User: The target is a bacterial RNA-binding S4 domain-containing protein, or possibly one domain of it. Its site is mostly loops, with some helix and strand residues.

Target sequence: MKNKTRLDKLVVDLGIARSLERARALIMEGRIFVRGQRVDKAGSMVSPDEEILVKGADIPYVSRGGVKLEKAMEEFKIRAEGKTAIDVGASTGGFTDCLLKRGAERVYAVDVGYGQLDWSLRNDSRVINLEEKNIRYLKKEDIPKEADLAVIDVSFISLTKVIPKVMELLKSSGVIIALIKPQFEVGKGEVGKGGIVKNSEKHRAVLLKIVEFSEKHNLSVKGITKSPIRGQKGNKEFFLYLSKSKHGLDPEVIFETIDKLILNN

Starting nanobody: QLQLVETGGGLVKPGGSLRLSCVVSGFTISGYQMAWVRQAPGKELEWVSSISPGGDKTYYEDSVKGRFTISTDNAKNTLYLQMSSLKPEDTAVYYCARMPRGDYAGDYWGQGTQVTVSS

Here is the predicted structure of the unmutated complex.
Amino acid sequence: MKNKTRLDKLVVDLGIARSLERARALIMEGRIFVRGQRVDKAGSMVSPDEEILVKGADIPYVSRGGVKLEKAMEEFKIRAEGKTAIDVGASTGGFTDCLLKRGAERVYAVDVGYGQLDWSLRNDSRVINLEEKNIRYLKKEDIPKEADLAVIDVSFISLTKVIPKVMELLKSSGVIIALIKPQFEVGKGEVGKGGIVKNSEKHRAVLLKIVEFSEKHNLSVKGITKSPIRGQKGNKEFFLYLSKSKHGLDPEVIFETIDKLILNN
Amino acid sequence: QLQLVETGGGLVKPGGSLRLSCVVSGFTISGYQMAWVRQAPGKELEWVSSISPGGDKTYYEDSVKGRFTISTDNAKNTLYLQMSSLKPEDTAVYYCARMPRGDYAGDYWGQGTQVTVSS
């Protein structure tokens, strides 16, 4: 039995459009291509794994990552204006773009890859491109001014391996916004069909693990929220707001927040 | 359809060597950053090594530097991990992975191959 879904729903789930109504409009306008072919029927059934091309930008950032971060910053009431930030796992630069559009003074875009950062960002004097750099081995000379804020979106590595180095690069008042991807926090054999973690108890366990780790490393949890956009394979993702300051949420509030996020899935 | 199939694992004595292979179909490995990741029983997923698109730059976790070598054979669309001077702490399931690239080239990883280093 094939695992297929409606194109209009997939377009929303992938963050290409913010609503089914907008998704349908994009499809009807001929702006959506599936495997290189224009598809103009919103109800077309497609595999969730299909690569979708969007003709013309319908999001305000170079990638959908920017939309994810925008929502998290709004929810956590975090300001970027005048700040120096580190974008860990920059890729095309969606997070970097979001930070700049929200007034960041400087962004260090760190990625192990090469050539992925969007050309507009590569040419922006506020962006320091640290391609081919593994955050875990980054030196203070690479980021000579301690950062106010770090935003983390990494793959194939636990946040527990990344956060300690990021803390070293932050001011004593610095904060972290980290994208929790459950598939990279559980065992490979614990992910479901297609690389998806669907079990709510596994999501809860992952969130609690990262919270416990953060607190043991003297980071205060200031917020947890669901990402508005699922990962590439439909995995649910969560944002975690951490601070080096001592003012965090009470443990009971943290647990209640996690339970609400899990129940509302 | 995308597939990454790891082979070459097995039981080996400390100090021994193994060569892991990952045969890839559904995409061309030279267009992506490829990686080896591993997971020991009861432990978190750990990045081991990665190789840049085109194969000209390689990166290693500190604990494997000098002992492991990542490489590609683009004609065979195959990723390799040559492991030498193996230690008991290298015991894990090893996964071949494609790192994400932009909005539309998502992460993919294989079923894994078991490596056991034991006397």

How should I read the trials?

Reply: All structures and outcomes here come from computation, with nothing measured. Each trial edits the binder and is compared with the parent, the best design so far. Numbering runs sequentially along each chain, without an antibody scheme.

User: In CDR3, D103 packs against target S63 and forms a salt bridge with R64, while D107 lies against target F156 and F184. What does D103Q+D107I do?

Reply: Predicted binding is much weaker, and no reliable pose emerges. Removing both negative charges may cost polar pairing, but the edits cannot be judged separately.

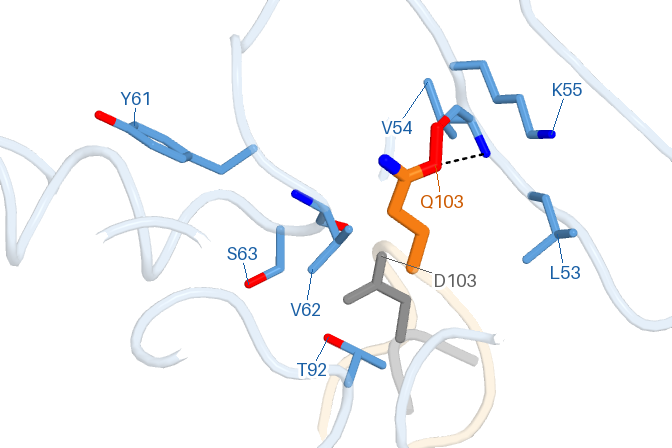
D103Q near target Y61, V62 and S63, with the old side chain gray, the new one orange and target residues blue. Throughout, dashed lines are the polar contacts of just the one model drawn; only those that persist from model to model count as bonds in the text.

User: What about D103W+A105Y? D103 pairs with target R64, and A105, also in CDR3, only grazes target E51 and Q232.

Reply: This pair makes predicted binding far weaker. The binder has no dependable placement, so a lost salt bridge and crowding by large rings are only possible reasons.

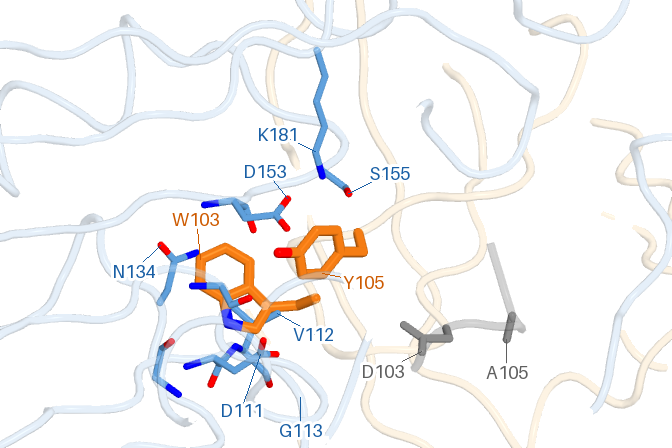
D103W+A105Y laid onto the parent's pose, with target D111, V112 and S155.

User: K57 in CDR2 forms a salt bridge with target E132, and D107 touches target F156 and F184. How does K57R+D107E fare?

Reply: Predicted binding is stronger, and this becomes the parent. R57 keeps the bridge and adds packing and a hydrogen bond with target Y114. E107 retains the phenylalanine contacts and hydrogen-bonds to target Q183 and, through its backbone, Q232. Longer reach with unchanged charge may help at either position.

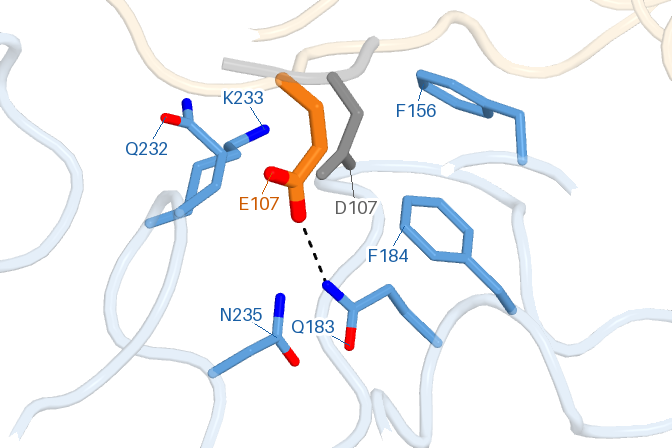
D107E with target F156, Q183, F184 and Q232.

User: Y59 in CDR2 hydrogen-bonds to target E132, as E107 does to target Q183. What happens with Y59N+E107R?

Reply: Binding is predicted to be much weaker, with no trustworthy pose. Reversing the charge at 107, near target K233, is a plausible cause, though Y59N may contribute.

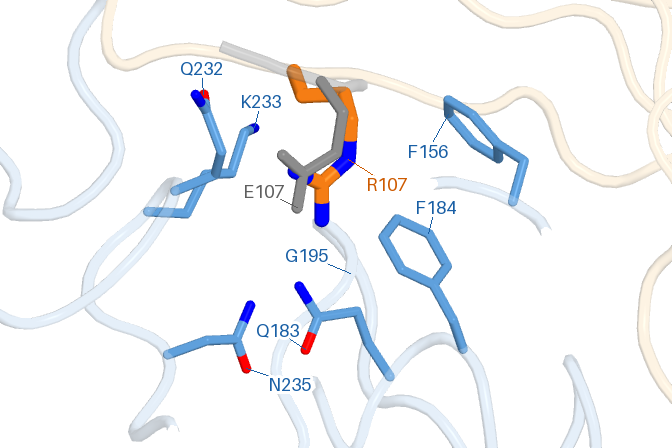
E107R with target F156, Q183, F184 and K233.

User: In CDR3, R98 forms a salt bridge with target E51, and M99 rests on target F156. And R98N+M99Y?

Reply: Predicted binding is essentially unchanged, so the parent stays. N98 gives up the bridge, while Y99 reaches target V112 as well as F156. Gain and loss may cancel.

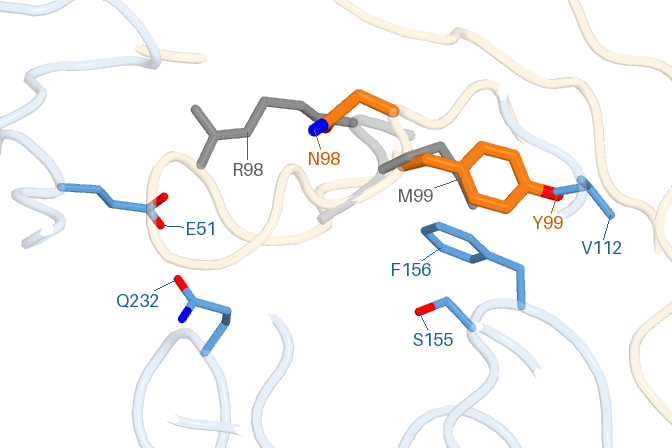
R98N+M99Y with target E51, V112 and F156.

User: P100 and Y104 in CDR3 sit against target S155 and L53, respectively. What comes of P100D+Y104D?

Reply: The result is weaker predicted binding. D104 gains a salt bridge with target R64, but D100 makes little contact, and binder G102 loses its backbone hydrogen bond to target S91. Proline's rigidity or tyrosine's packing may matter more than the added bridge.

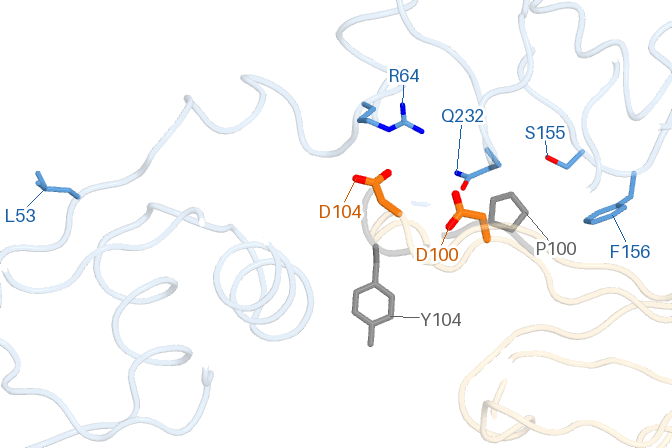
P100D+Y104D with target L53, R64 and S155.

User: R57 engages target Y114 and E132, and R98 pairs with target E51. How about R57M+R98N?

Reply: Predicted binding becomes far weaker. Both positions lose their salt bridges, and binder Y59 loses its hydrogen bond to target E132. Since R98N is tolerated alongside M99Y, R57M is the likelier cause, although it is not isolated.

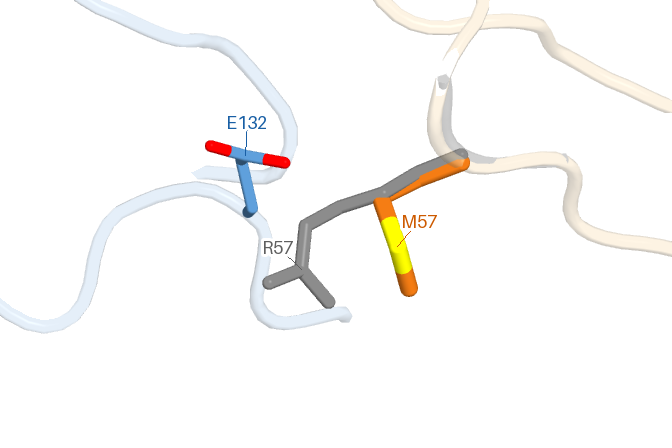
R57M beside target E132, with the parent laid onto the new pose.

User: Y32 in CDR1 only brushes target E51. What does Y32K do?

Reply: It makes predicted binding weaker. K32 forms no salt bridge with target E51, and binder D103 loses contacts with target S63 and the R64 backbone. The effect may be indirect, through a shift in CDR3.

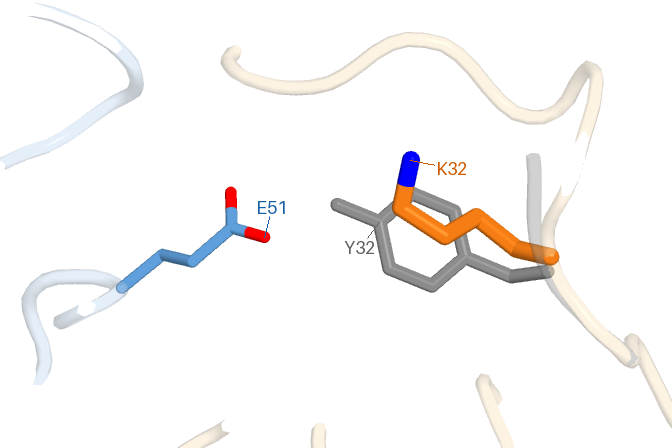
Y32K beside target E51.

User: R98L+E107M replaces the partners of target E51 and Q183. How does it compare?

Reply: Much weaker binding is predicted, and the pose is uncertain. Leucine and methionine could still pack, but presumably cannot replace the polar interactions.

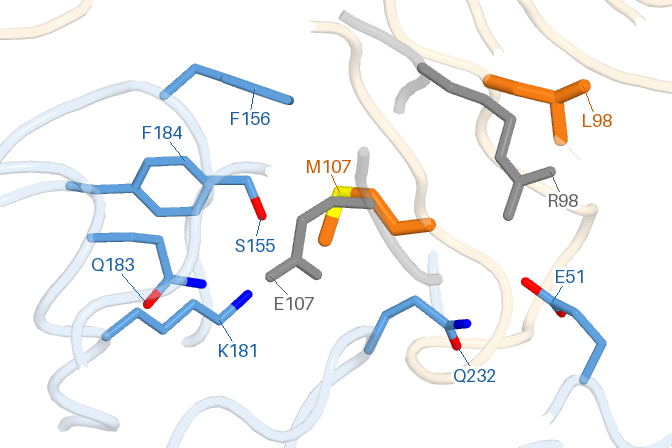
R98L+E107M with target E51, F156, Q183 and F184.

User: A105 has little contact, while E107 reaches target F156, Q183 and F184. What about A105P+E107D?

Reply: Predicted binding is far weaker. P105 meets target Q232, but D107 keeps only target F184, and the bond from binder G102 to target S91 disappears. The shorter acid may fall short, proline may distort the loop, or both.

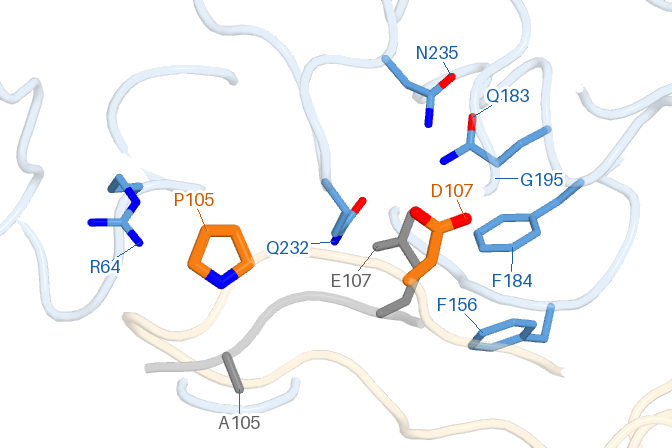
A105P+E107D with target F156, Q183, F184 and Q232.

User: G102 in CDR3 hydrogen-bonds through its backbone to target S91. What follows from G102L?

Reply: Predicted binding comes out weaker. L102 loses that bond and merely skims target T92. Glycine probably permits a backbone shape or close approach that leucine cannot.

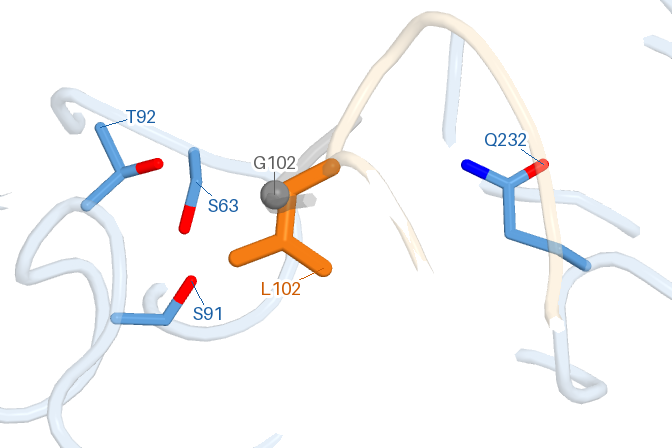
G102L with target S91 and T92.

User: Q33 in CDR1 now lightly touches target V112, G113 and Q116, and the backbone of G106 in CDR3 bonds to target Q232. And Q33E+G106A?

Reply: Stronger predicted binding makes this the new parent. A106 keeps the bond and packs against target Q232 and K233, and binder E107 also gains contact with K233. E33 still makes little contact. The added methyl may settle the loop, though neither edit is tested alone.

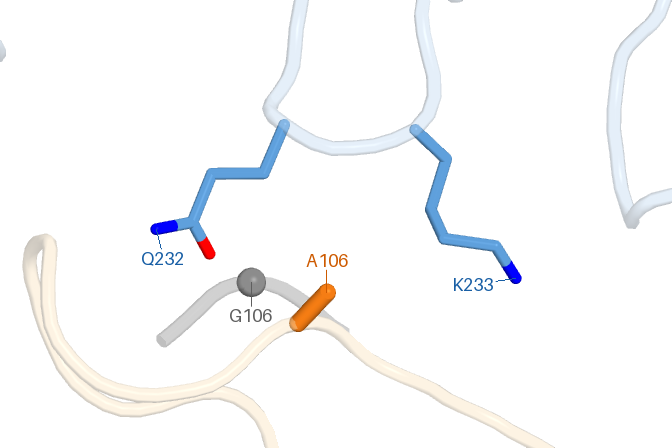
G106A with target Q232 and K233.

User: In this parent, Y104 lies against target T92. How does Y104P do?

Reply: Binding is predicted to be far weaker. P104 contacts target I16, R64 and Q232, but binder G102 and D103 lose their backbone bonds to target S91 and Q232, respectively. Proline likely bends the loop out of register.

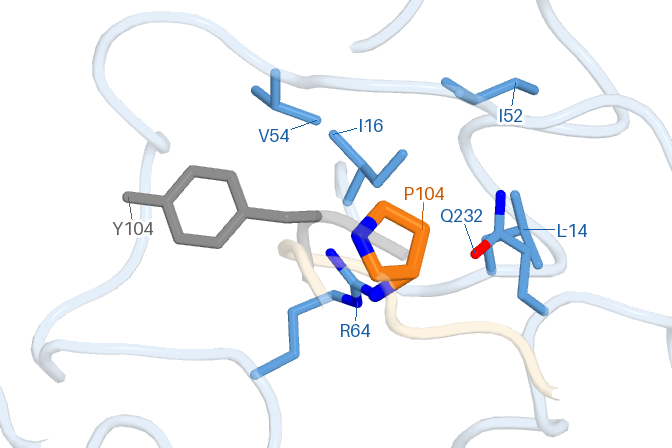
Y104P with target I16, R64 and Q232, the parent laid onto the new pose.

User: E107 now packs against target F156, F184 and K233 and bonds to Q183. What about E107W?

Reply: This edit alone leaves predicted binding much weaker, with no credible pose. Despite its aromatic neighbours, the position seems to need a slender polar group.

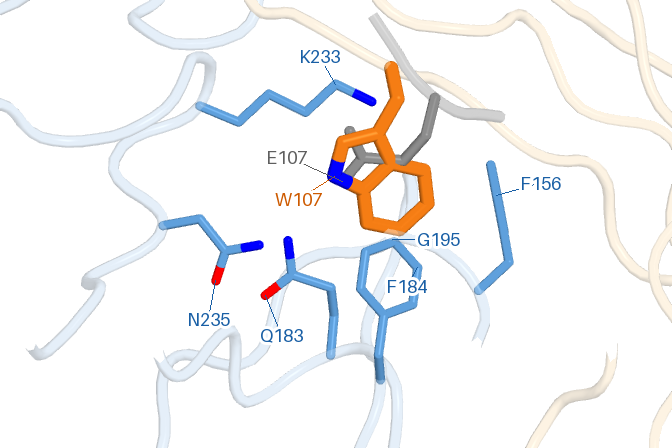
E107W with target F156, Q183, F184 and K233.

User: D103 still touches target S63 and pairs with R64. What does D103W do by itself?

Reply: Predicted binding is again much weaker. W103 lies against target I59, S63 and R64, but loses the salt bridge and the hydrogen bond to that arginine's backbone. Extra packing apparently cannot replace the carboxylate.

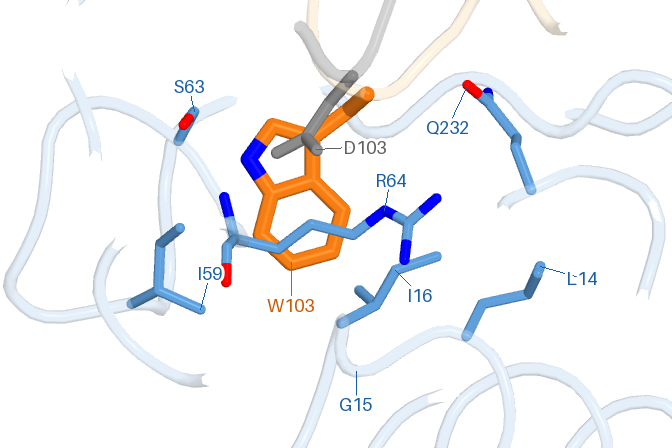
D103W with target I59, S63 and R64.

User: Y59 packs against target E132 and hydrogen-bonds to it. What happens with Y59I?

Reply: Predicted binding is stronger, and the edit is kept. I59 loses the hydrogen bond but packs against target V112, E132 and K133, while binder E46 gains a salt bridge with target R136. A compact, branched hydrophobic side chain may fit these loops more closely.

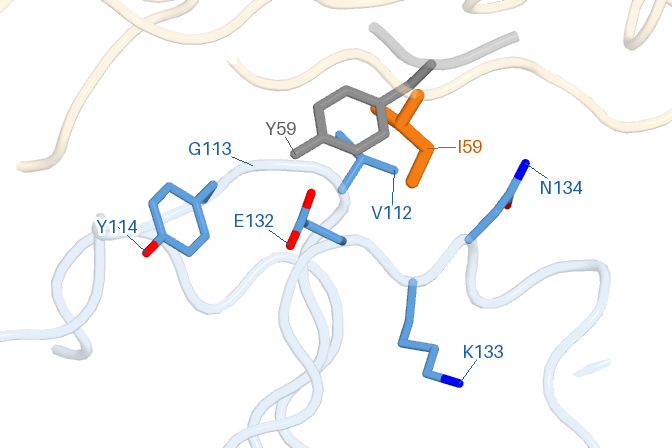
Y59I with target V112, E132 and K133.

User: Which design is best overall?

Reply: It carries Q33E+K57R+Y59I+G106A+D107E, with a confidently modelled interface and much stronger predicted binding than the start.

Final sequence: QLQLVETGGGLVKPGGSLRLSCVVSGFTISGYEMAWVRQAPGKELEWVSSISPGGDRTIYEDSVKGRFTISTDNAKNTLYLQMSSLKPEDTAVYYCARMPRGDYAAEYWGQGTQVTVSS

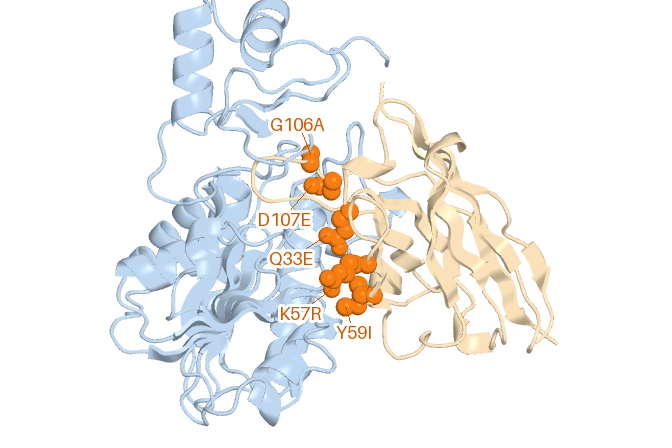
The final complex, with the target pale blue, the binder pale orange and side chains that differ from the start as orange spheres.

User: What does this target want from a binder?

Reply: The predictions favor acidic anchors in CDR3: aspartate at 103 for target R64, and glutamate at 107 for target Q183 and K233. Between them, they favor glycine at 102 and possibly alanine at 106. In CDR2, they favor isoleucine at 59 against target V112 and probably arginine at 57 for target Y114 and E132. Binder framework residues V37, L45 and W109, never edited, give target F156 hydrophobic cover.

The predictions argue against tryptophan at either anchor, leucine at 102, proline at 104 and lysine at 32. They also disfavor new contacts that come at the cost of CDR3's backbone hydrogen bonds.